# Mutating a minibinder against the mRNA interferase YoeB

The starting design is a 91-residue minibinder, modelled with its N-terminal loop and two of its helices against the mRNA interferase YoeB from the Microgenomates group. The structures and binding effects here are all model predictions, so experiments could show something different.

Target sequence: MIAKFSPQLQKELEKIYQKEKKLSDRIEKQIELFEENSKHPSLRTHKLSGNLKDMWSISVTSSMRMIYMKLDEDNALFVKIGTHDEVYEK

Starting binder: MKFRYEEFVNIKEVAEFVEEEAKSPEGAEKIVELLQEKFGPGIIPRLFAQLLEEEGSLEGAIKYLEKNFPKEVAEVLIEMFKEMDEAIESF

Folding the sequences together gives this model.
């Protein structure tokens, strides 16, 4: 799998990289695992609902996940990173 | 850390293609398939992500489609965008 990132998510990841080294290292590790094997058990990959799209999430930490859209068999577009608490900020 | 950016979709080029193909009832009916053939199979998610970024919200993306795309095509794309947005919000 090739991991690609939406412009908005890329801006958020750059902020994390500057401010939260441990989280940034963890994200980088999980993306590397995803690109090597998108079904790796430590990703805890979960399919989200949706009839017309392949929408998925992977684990980053015990409390944080990333959402991606499957563009084709080889390409994934990551669009969000979040925790349980961030679902209240729309 | 290096992240690969998603390639931007040329929204003006997409809108021009849709306007031309939707001149016929057959083109309008098959517009999703035609977009996928012209711009690649991931065109709908890419368009969604880019319009959300540029318009700032799902509402903004919907208004853009209503203003700039033929009505029948806009309705199809809006329904698809709502489904993608619901999946993202429900995780």

The binder's N-terminal loop runs along the target's first strand, with Arg4 and Glu6 making backbone hydrogen bonds to target Phe5. Binder helix 3 lays Pro45, Arg46 and Phe48 over the target's strand residues Met69 and Leu71. Helix 5 and the terminal Phe91 cover a largely hydrophobic patch that includes target Leu48, Leu52, Met55, Ile67 and Val79.

## The charged contacts and helix 5

The first variant is p.Glu53His, in binder helix 3, where the glutamate rests against target Pro7 and forms a salt bridge with target Lys11. With histidine introduced, the predicted affinity holds about steady. His53 keeps the proline contact and gives up the salt bridge, which suggests that this charge pair contributes little. The starting design remains the running best.

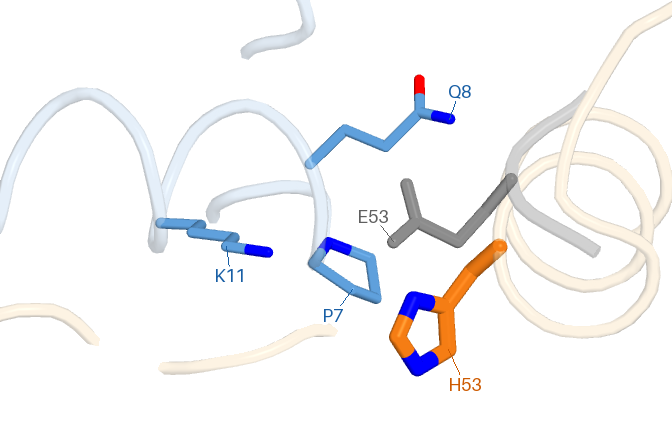
p.Glu53His near target Pro7, Gln8 and Lys11, with the old side chain gray, the new one orange and target residues blue. Only one of the repeated predictions is pictured each time, with dashes for its possible hydrogen bonds; the text counts only contacts that most of the models share.

Next comes p.Arg4Asn in the binder's N-terminal loop. The arginine touches target Ile2, hydrogen-bonds to the backbone of target Ala3 and Phe5, and pairs with target Glu35. With asparagine there, affinity will probably decrease. The complex has no reliable modelled pose, so the new contacts are unknown. A short, neutral side chain cannot replace the salt bridge, which may matter in the starting arrangement. Arg4 stays.

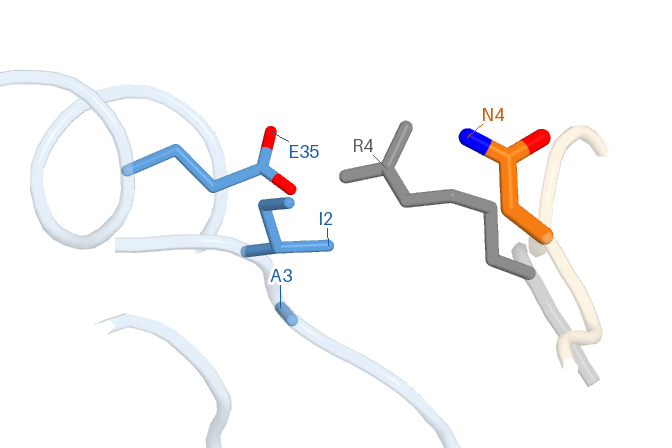
p.Arg4Asn with target Ile2, Ala3 and Glu35.

In binder helix 5, p.Ala87Ile replaces a small residue that touches only target Met55. Swap in isoleucine and the design ends up a stronger binder in the model. Ile87 reaches target Leu48 and Ser49 as well as Met55, probably filling hydrophobic space that alanine leaves open. The pose also shifts: binder Val32 meets target Leu52, binder Phe8 meets target Leu71, and binder Glu6 pairs with target Lys4, while binder Arg4 loses its hold on target Ile2, Phe5 and Glu35. This variant becomes the running best.

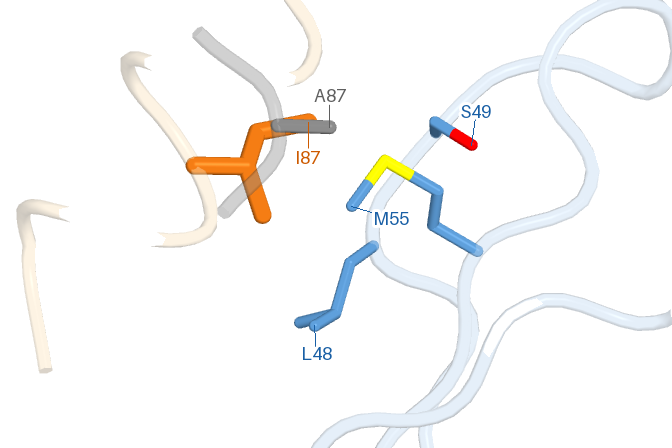
p.Ala87Ile with target Leu48, Ser49 and Met55.

## The N-terminal loop

On this background, p.Arg4Lys changes a binder arginine that now only grazes target Gln10. Once lysine is introduced, the computed interaction persists essentially unaltered. Lys4 makes no lasting contact with the target, and with the salt bridge already gone there is presumably little to lose. The mutation is not kept.

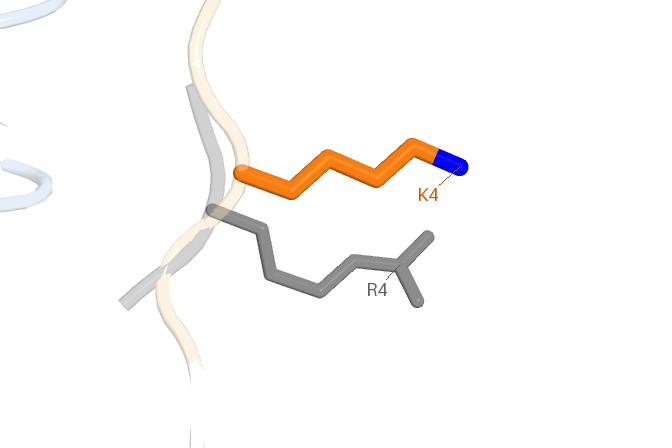
p.Arg4Lys, with no target residue close enough to draw.

One position earlier, p.Phe3Tyr adds a hydroxyl to a binder ring that lies against target Lys4, Phe5 and Gln10, with a backbone hydrogen bond to that glutamine. With tyrosine introduced, the predicted affinity rises. Yet Tyr3 has no consistent target contact in this model, and binder Phe91 loses touch with target Arg65, so the contacts do not explain the gain. Tyr3 joins Ile87 in the running best.

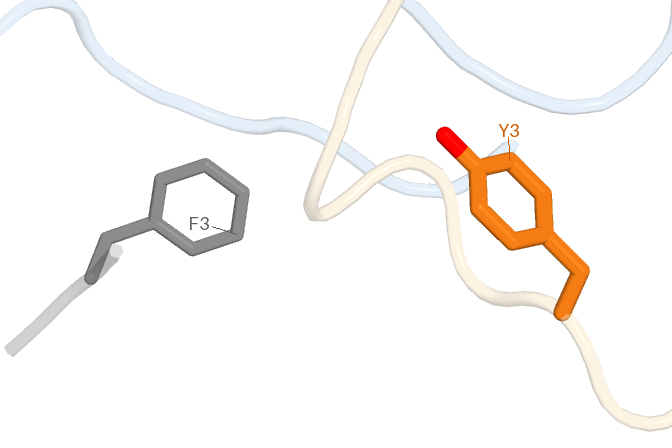
p.Phe3Tyr, with the old binder overlaid on the new pose and no target residue near enough to show.

The same chemical change further along the loop, p.Phe8Tyr, affects a ring that sits on target Leu71 and Leu77. In this case affinity is expected to decrease. Tyr8 keeps only Leu77, binder Arg46 loses its hydrogen bond to the backbone of target Leu71, and binder Phe91 leaves target Leu48. A polar hydroxyl may be a poor fit beside the leucines, so Phe8 stays.

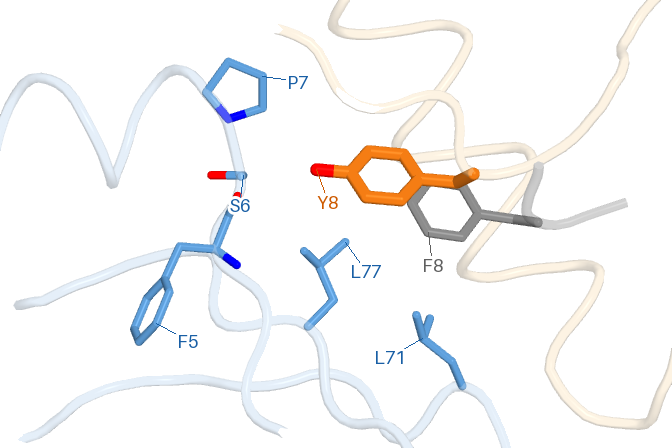
p.Phe8Tyr with target Phe5, Ser6, Pro7, Leu71 and Leu77.

The mutation p.Tyr5Pro replaces a binder loop residue with no stable target contact. Swap in proline and the model gives a weaker binder. Pro5 only brushes target Lys4, Phe5 and Gln10. Binder Tyr3 and Arg4 pick up contacts, but binder Phe8, Val32 and Pro45 come away from target Leu71, Leu52 and Lys53, respectively. Proline restricts the backbone and has no amide hydrogen, which may suit a loop lying beside a strand poorly. The running best is unchanged.

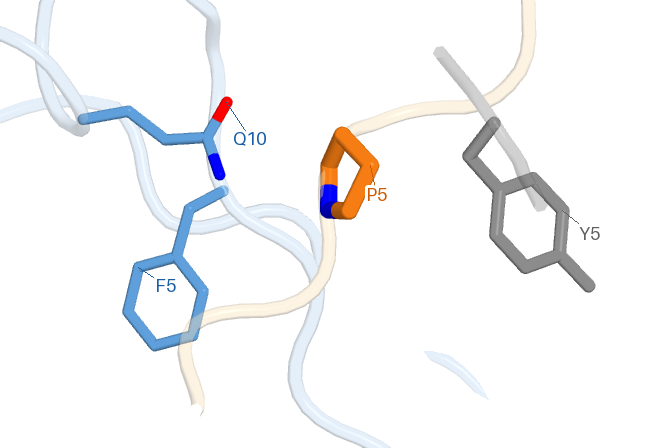
p.Tyr5Pro near target Phe5 and Gln10, with the old binder overlaid on the new pose.

## Around the helices and the loop

Back in binder helix 5, p.Ile88Val trims one carbon from a side chain nestled among target Met55, Val79 and Lys80. Once valine is introduced, the predicted interaction weakens sharply. Val88 retains only Lys80, and binder Met80 loses target Lys53. The likely reason is reach: valine is also hydrophobic and branched, but seems too short to meet the methionine and valine on the target's strands. Ile88 stays.

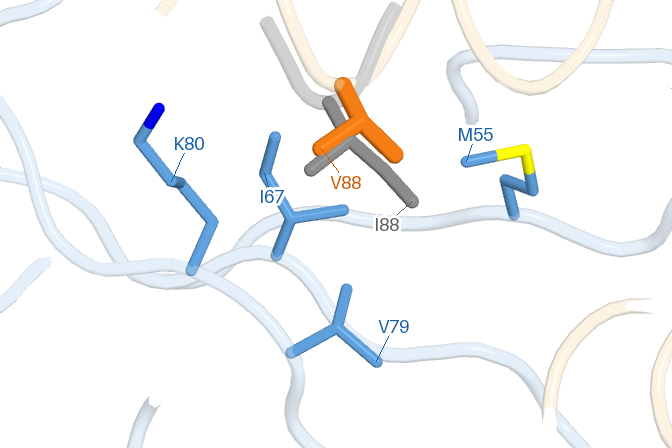
p.Ile88Val with target Met55, Ile67, Val79 and Lys80.

In binder helix 2, p.Gln36Arg changes a glutamine that just skims target Leu52. With arginine introduced, the computed affinity falls a long way. Arg36 grazes target Lys53, and binder Phe8, Val32 and Pro45 again lose target Leu71, Leu52 and Lys53. Binder Arg4 regains target Glu35, but binder Arg46 ends up near the like charge of target Lys4. A larger side chain may disturb this edge of the interface, and a positive charge beside a target lysine could add to the cost. Gln36 is retained.

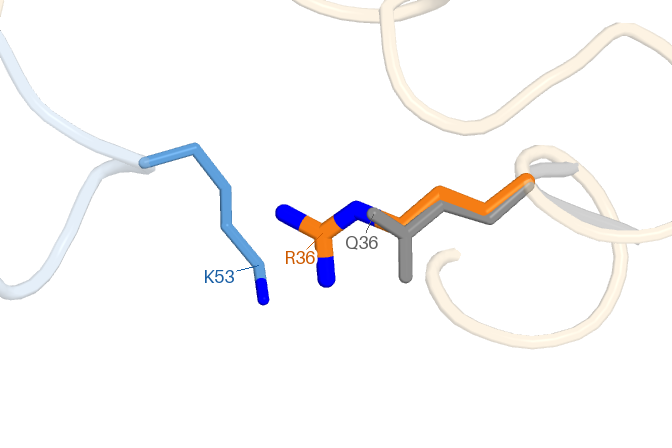
p.Gln36Arg beside target Lys53, with the old binder overlaid on the new pose.

Now p.Arg4Lys is tried on the background containing Tyr3, where the binder's arginine makes only glancing contact with target Ile2 and Lys4. With lysine in its place, affinity will probably stay put. The new side chain lightly brushes target Lys4 and Gln10, so one loosely engaged positive residue seems as good as another. Arg4 remains.

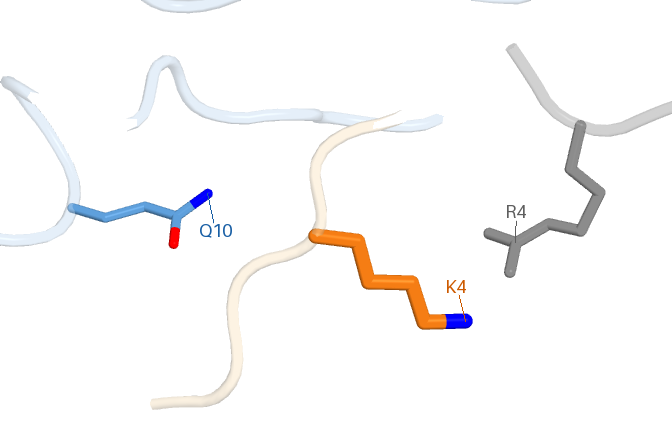
p.Arg4Lys near target Gln10, with the old binder overlaid on the new pose.

In binder helix 3, p.Arg46Tyr replaces an arginine that lies along target Leu71 and hydrogen-bonds to its backbone. Swap in tyrosine and the predicted result is a much weaker binder. Tyr46 is only in marginal contact with target Leu71 and Leu77, and the hydrogen bond is gone. Binder Tyr5 settles against target Phe5, Ser6 and Pro7, while contacts with target Leu52 and Lys53 are lost. A rigid ring probably cannot reach the backbone as the flexible arginine does. The mutation is dropped.

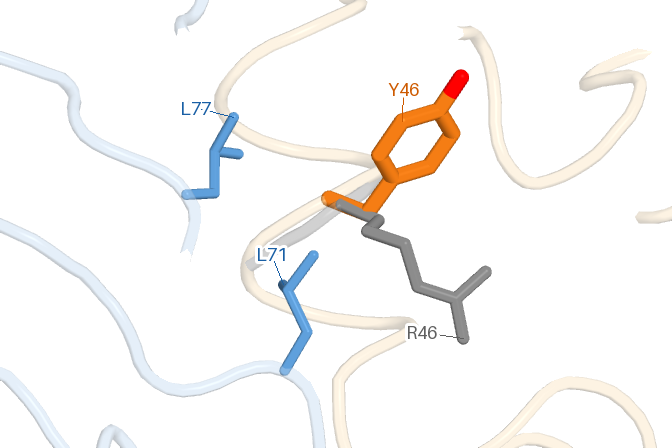
p.Arg46Tyr with target Leu71 and Leu77, the old binder overlaid on the new pose.

In the same helix, p.Phe48Trp enlarges a binder ring resting on target Met69. Once tryptophan is introduced, the modelled interaction weakens greatly. Trp48 touches target Val79 as well as Met69, but the pose shifts. Binder Arg4 returns to target Phe5 and Glu35, while binder Phe8, Val32 and Pro45 each lose a contact. The bigger ring may act as a wedge, costing more elsewhere than it gains locally. Phe48 stays.

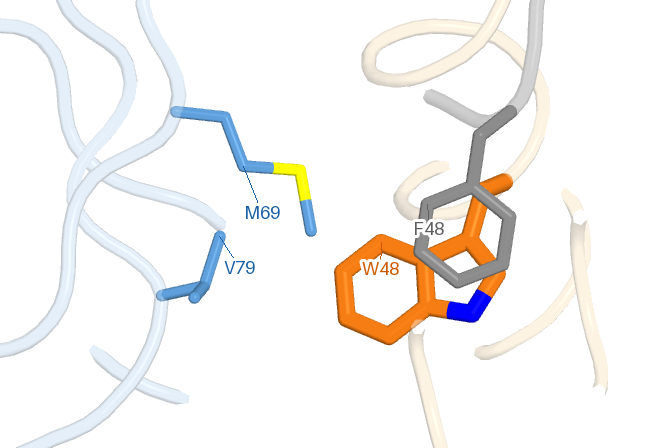
p.Phe48Trp with target Met69 and Val79.

Also in helix 3, p.Pro45His replaces a binder proline that sits against target Lys53 and Met69. With histidine introduced, the predicted affinity drops steeply. The model finds no dependable pose, which leaves the cause uncertain. A compact proline plausibly lets the helix approach the target more closely than a larger, polar ring would. Pro45 is kept.

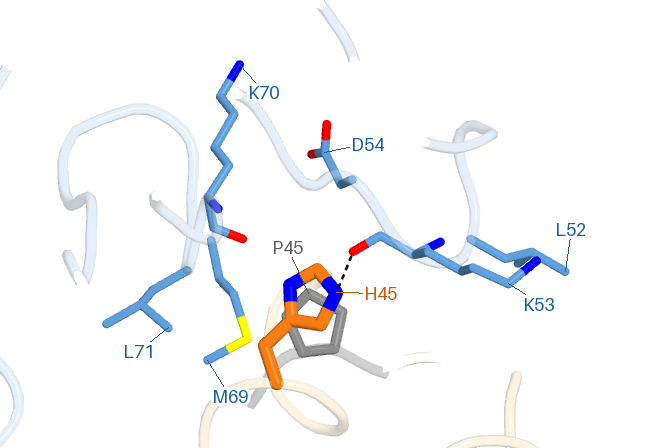
p.Pro45His among target Leu52, Lys53, Asp54, Met69, Lys70 and Leu71.

Returning to helix 5, p.Ile87Phe puts an aromatic ring where the binder's isoleucine touches target Leu48 and Met55. With this mutation, affinity is expected to decrease substantially. Here too there is no trustworthy pose to inspect. Taken together with the alanine result, this suggests a space of limited size that isoleucine fills and phenylalanine overfills. Ile87 stays.

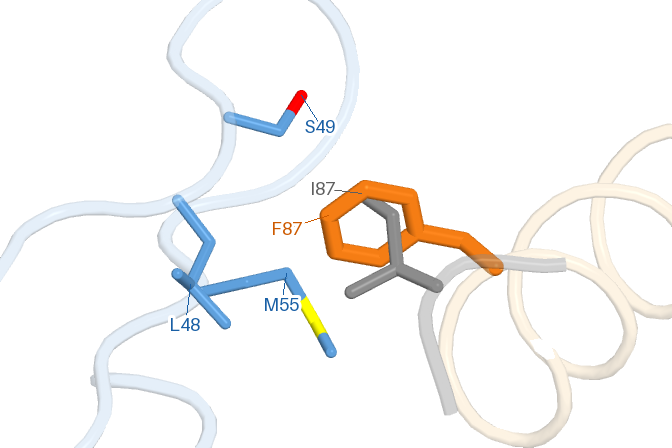
p.Ile87Phe with target Leu48, Ser49 and Met55.

The mutation p.Arg4Ile removes the charge from the binder loop residue that grazes target Ile2 and Lys4. Swap in isoleucine and the design is predicted to bind about like the running best. Ile4 has no persistent target contact, and binder Phe91 regains target Arg65. As with lysine, the position looks tolerant when it is not forming the salt bridge it had in the background where asparagine was tried. Arg4 is left in place.

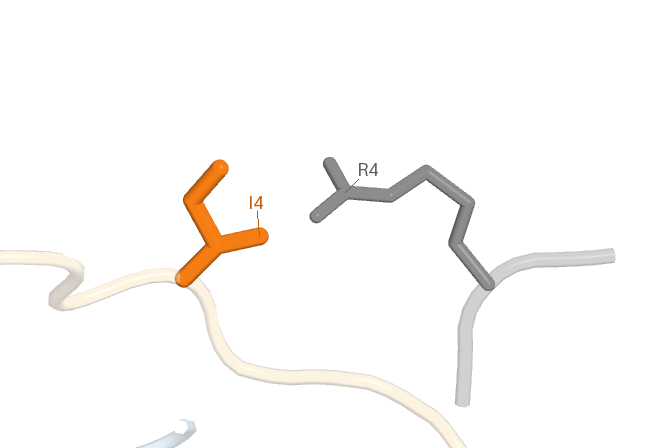
p.Arg4Ile, with the old binder overlaid on the new pose and no target residue within drawing range.

In helix 2, p.Gln36His offers another replacement for the binder glutamine at the fringe of target Leu52. Once histidine is introduced, the computed interaction weakens. His36 actually makes firmer contact with Leu52, and binder Met1 gains target Ile31, so the contacts do not account for the loss. Both bulkier residues tried here fare worse than glutamine in the model, and Gln36 stays.

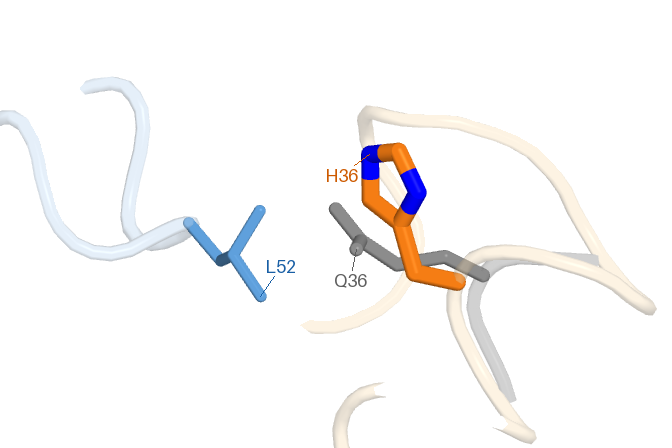
p.Gln36His beside target Leu52.

## Around target Phe5 and Leu77

In the binder's N-terminal loop, p.Glu6Val replaces a glutamate that has no steady partner on the target in the running best. With valine introduced, the predicted affinity rises. Val6 forms a backbone-to-backbone hydrogen bond with target Phe5 and leans on target Leu77. Binder Tyr3 gains target Gln10 and Ile31, and binder Arg4 gains target Ile2. Valine favors an extended backbone and offers a nonpolar surface to the leucine, which probably helps seat the loop.

Binder Phe8, Val32 and Pro45 lose target Leu71, Leu52 and Lys53 here too, so those losses alone are unlikely to explain the earlier setbacks. Val6 is carried forward with Tyr3 and Ile87.

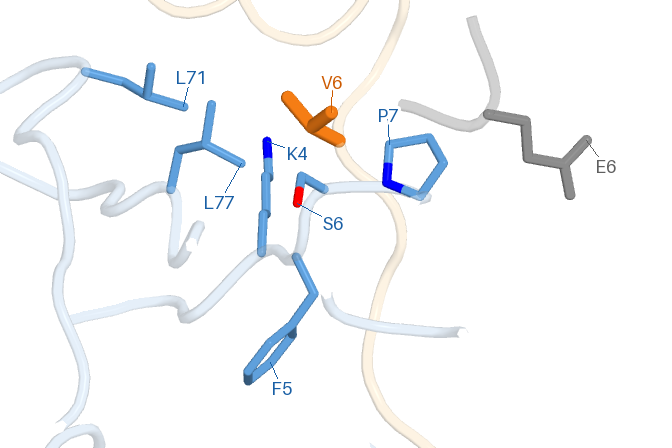
p.Glu6Val with target Lys4, Phe5, Ser6, Pro7, Leu71 and Leu77, the old binder overlaid on the new pose.

In binder helix 3, p.Ala49Val enlarges an alanine that only just reaches target Ser6, Gln8 and Leu77. With valine there, affinity will probably increase. Val49 sits firmly against Ser6 and Leu77, and there is now a backbone hydrogen bond with Gln8, although binder Tyr3 loses target Ile31. The added methyl groups seem to close a small gap beside the same leucine that Val6 touches. This variant becomes the running best.

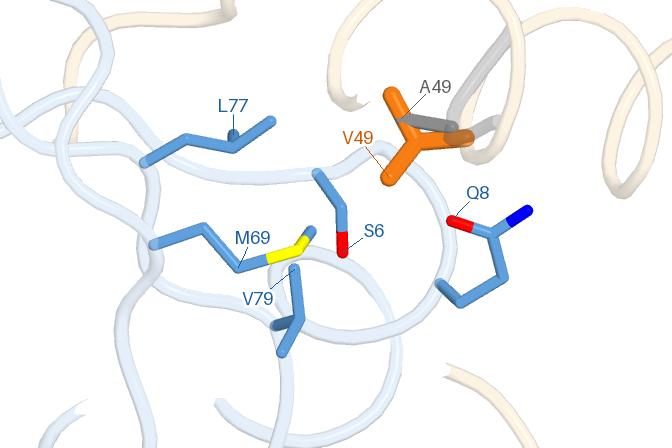
p.Ala49Val with target Ser6, Gln8, Met69, Leu77 and Val79.

Back in the loop, p.Glu7Val changes a binder glutamate with no regular target contact. Swap in valine and the design ends up a weaker binder in the model. Val7 does not engage the target either, while binder Met1 and Tyr3 gain target Tyr17 and Ile31, respectively. These contacts do not explain the decline, though an exposed position may simply suit a charged residue better. Glu7 stays.

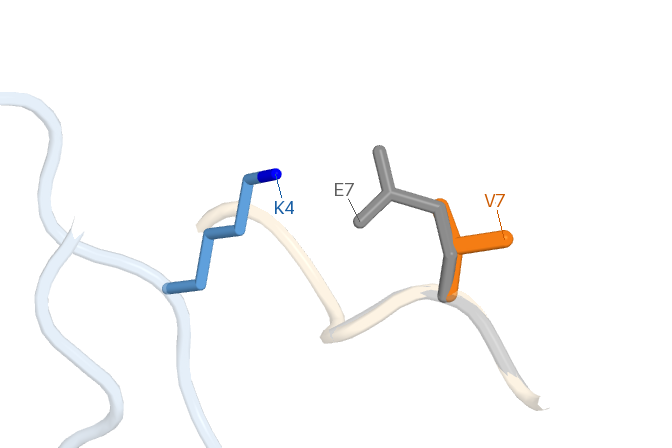
p.Glu7Val near target Lys4.

## What this target wants from a binder

The best design overall carries p.Phe3Tyr, p.Glu6Val, p.Ala49Val and p.Ala87Ile. It is predicted to bind far better than the starting design, and its interface is modelled with confidence.

Final binder: MKYRYVEFVNIKEVAEFVEEEAKSPEGAEKIVELLQEKFGPGIIPRLFVQLLEEEGSLEGAIKYLEKNFPKEVAEVLIEMFKEMDEIIESF

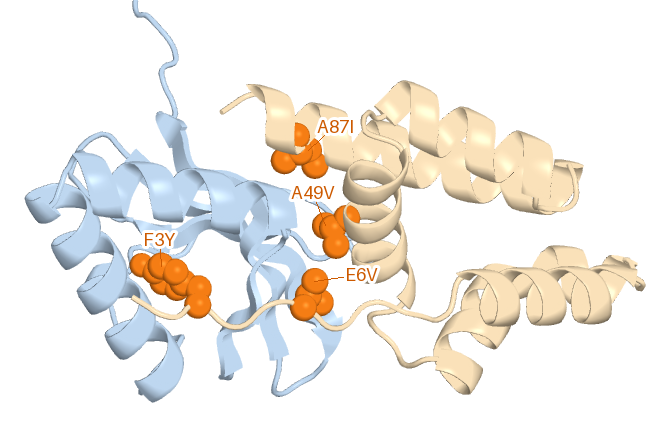
The final complex, with the target pale blue, the binder pale orange and the side chains that differ from the start as orange spheres.

The predictions favor closely fitted aliphatic side chains on the target's hydrophobic surfaces. In the binder, that means Ile87 against target Leu48 and Met55, Ile88 against target Met55, Val79 and Lys80, and Val6 and Val49 around target Leu77. Binder Met84 and Phe91 also cover the helix 5 patch, though neither is tested by mutation.

They also favor an N-terminal loop that pairs with the backbone of target Phe5. Tyrosine is preferred at binder position 3, and in the final model it lies against target Phe5 and Leu13. Helix 3 does best with a compact Pro45 over target Met69 and Leu71, and with Arg46 and Phe48 left alone. Salt bridges look less decisive: binder Glu53 can give up its bridge at little predicted cost, and binder Arg4 appears to matter only when engaged with the target, as it is again with Glu35 in the final model.

The predictions argue against larger rings at binder positions 45, 48 and 87, a shorter side chain at 88, and bulkier or positive residues at 36. They also disfavor proline at 5, tyrosine at 8 or 46, and valine at 7, where it finds no target surface to cover.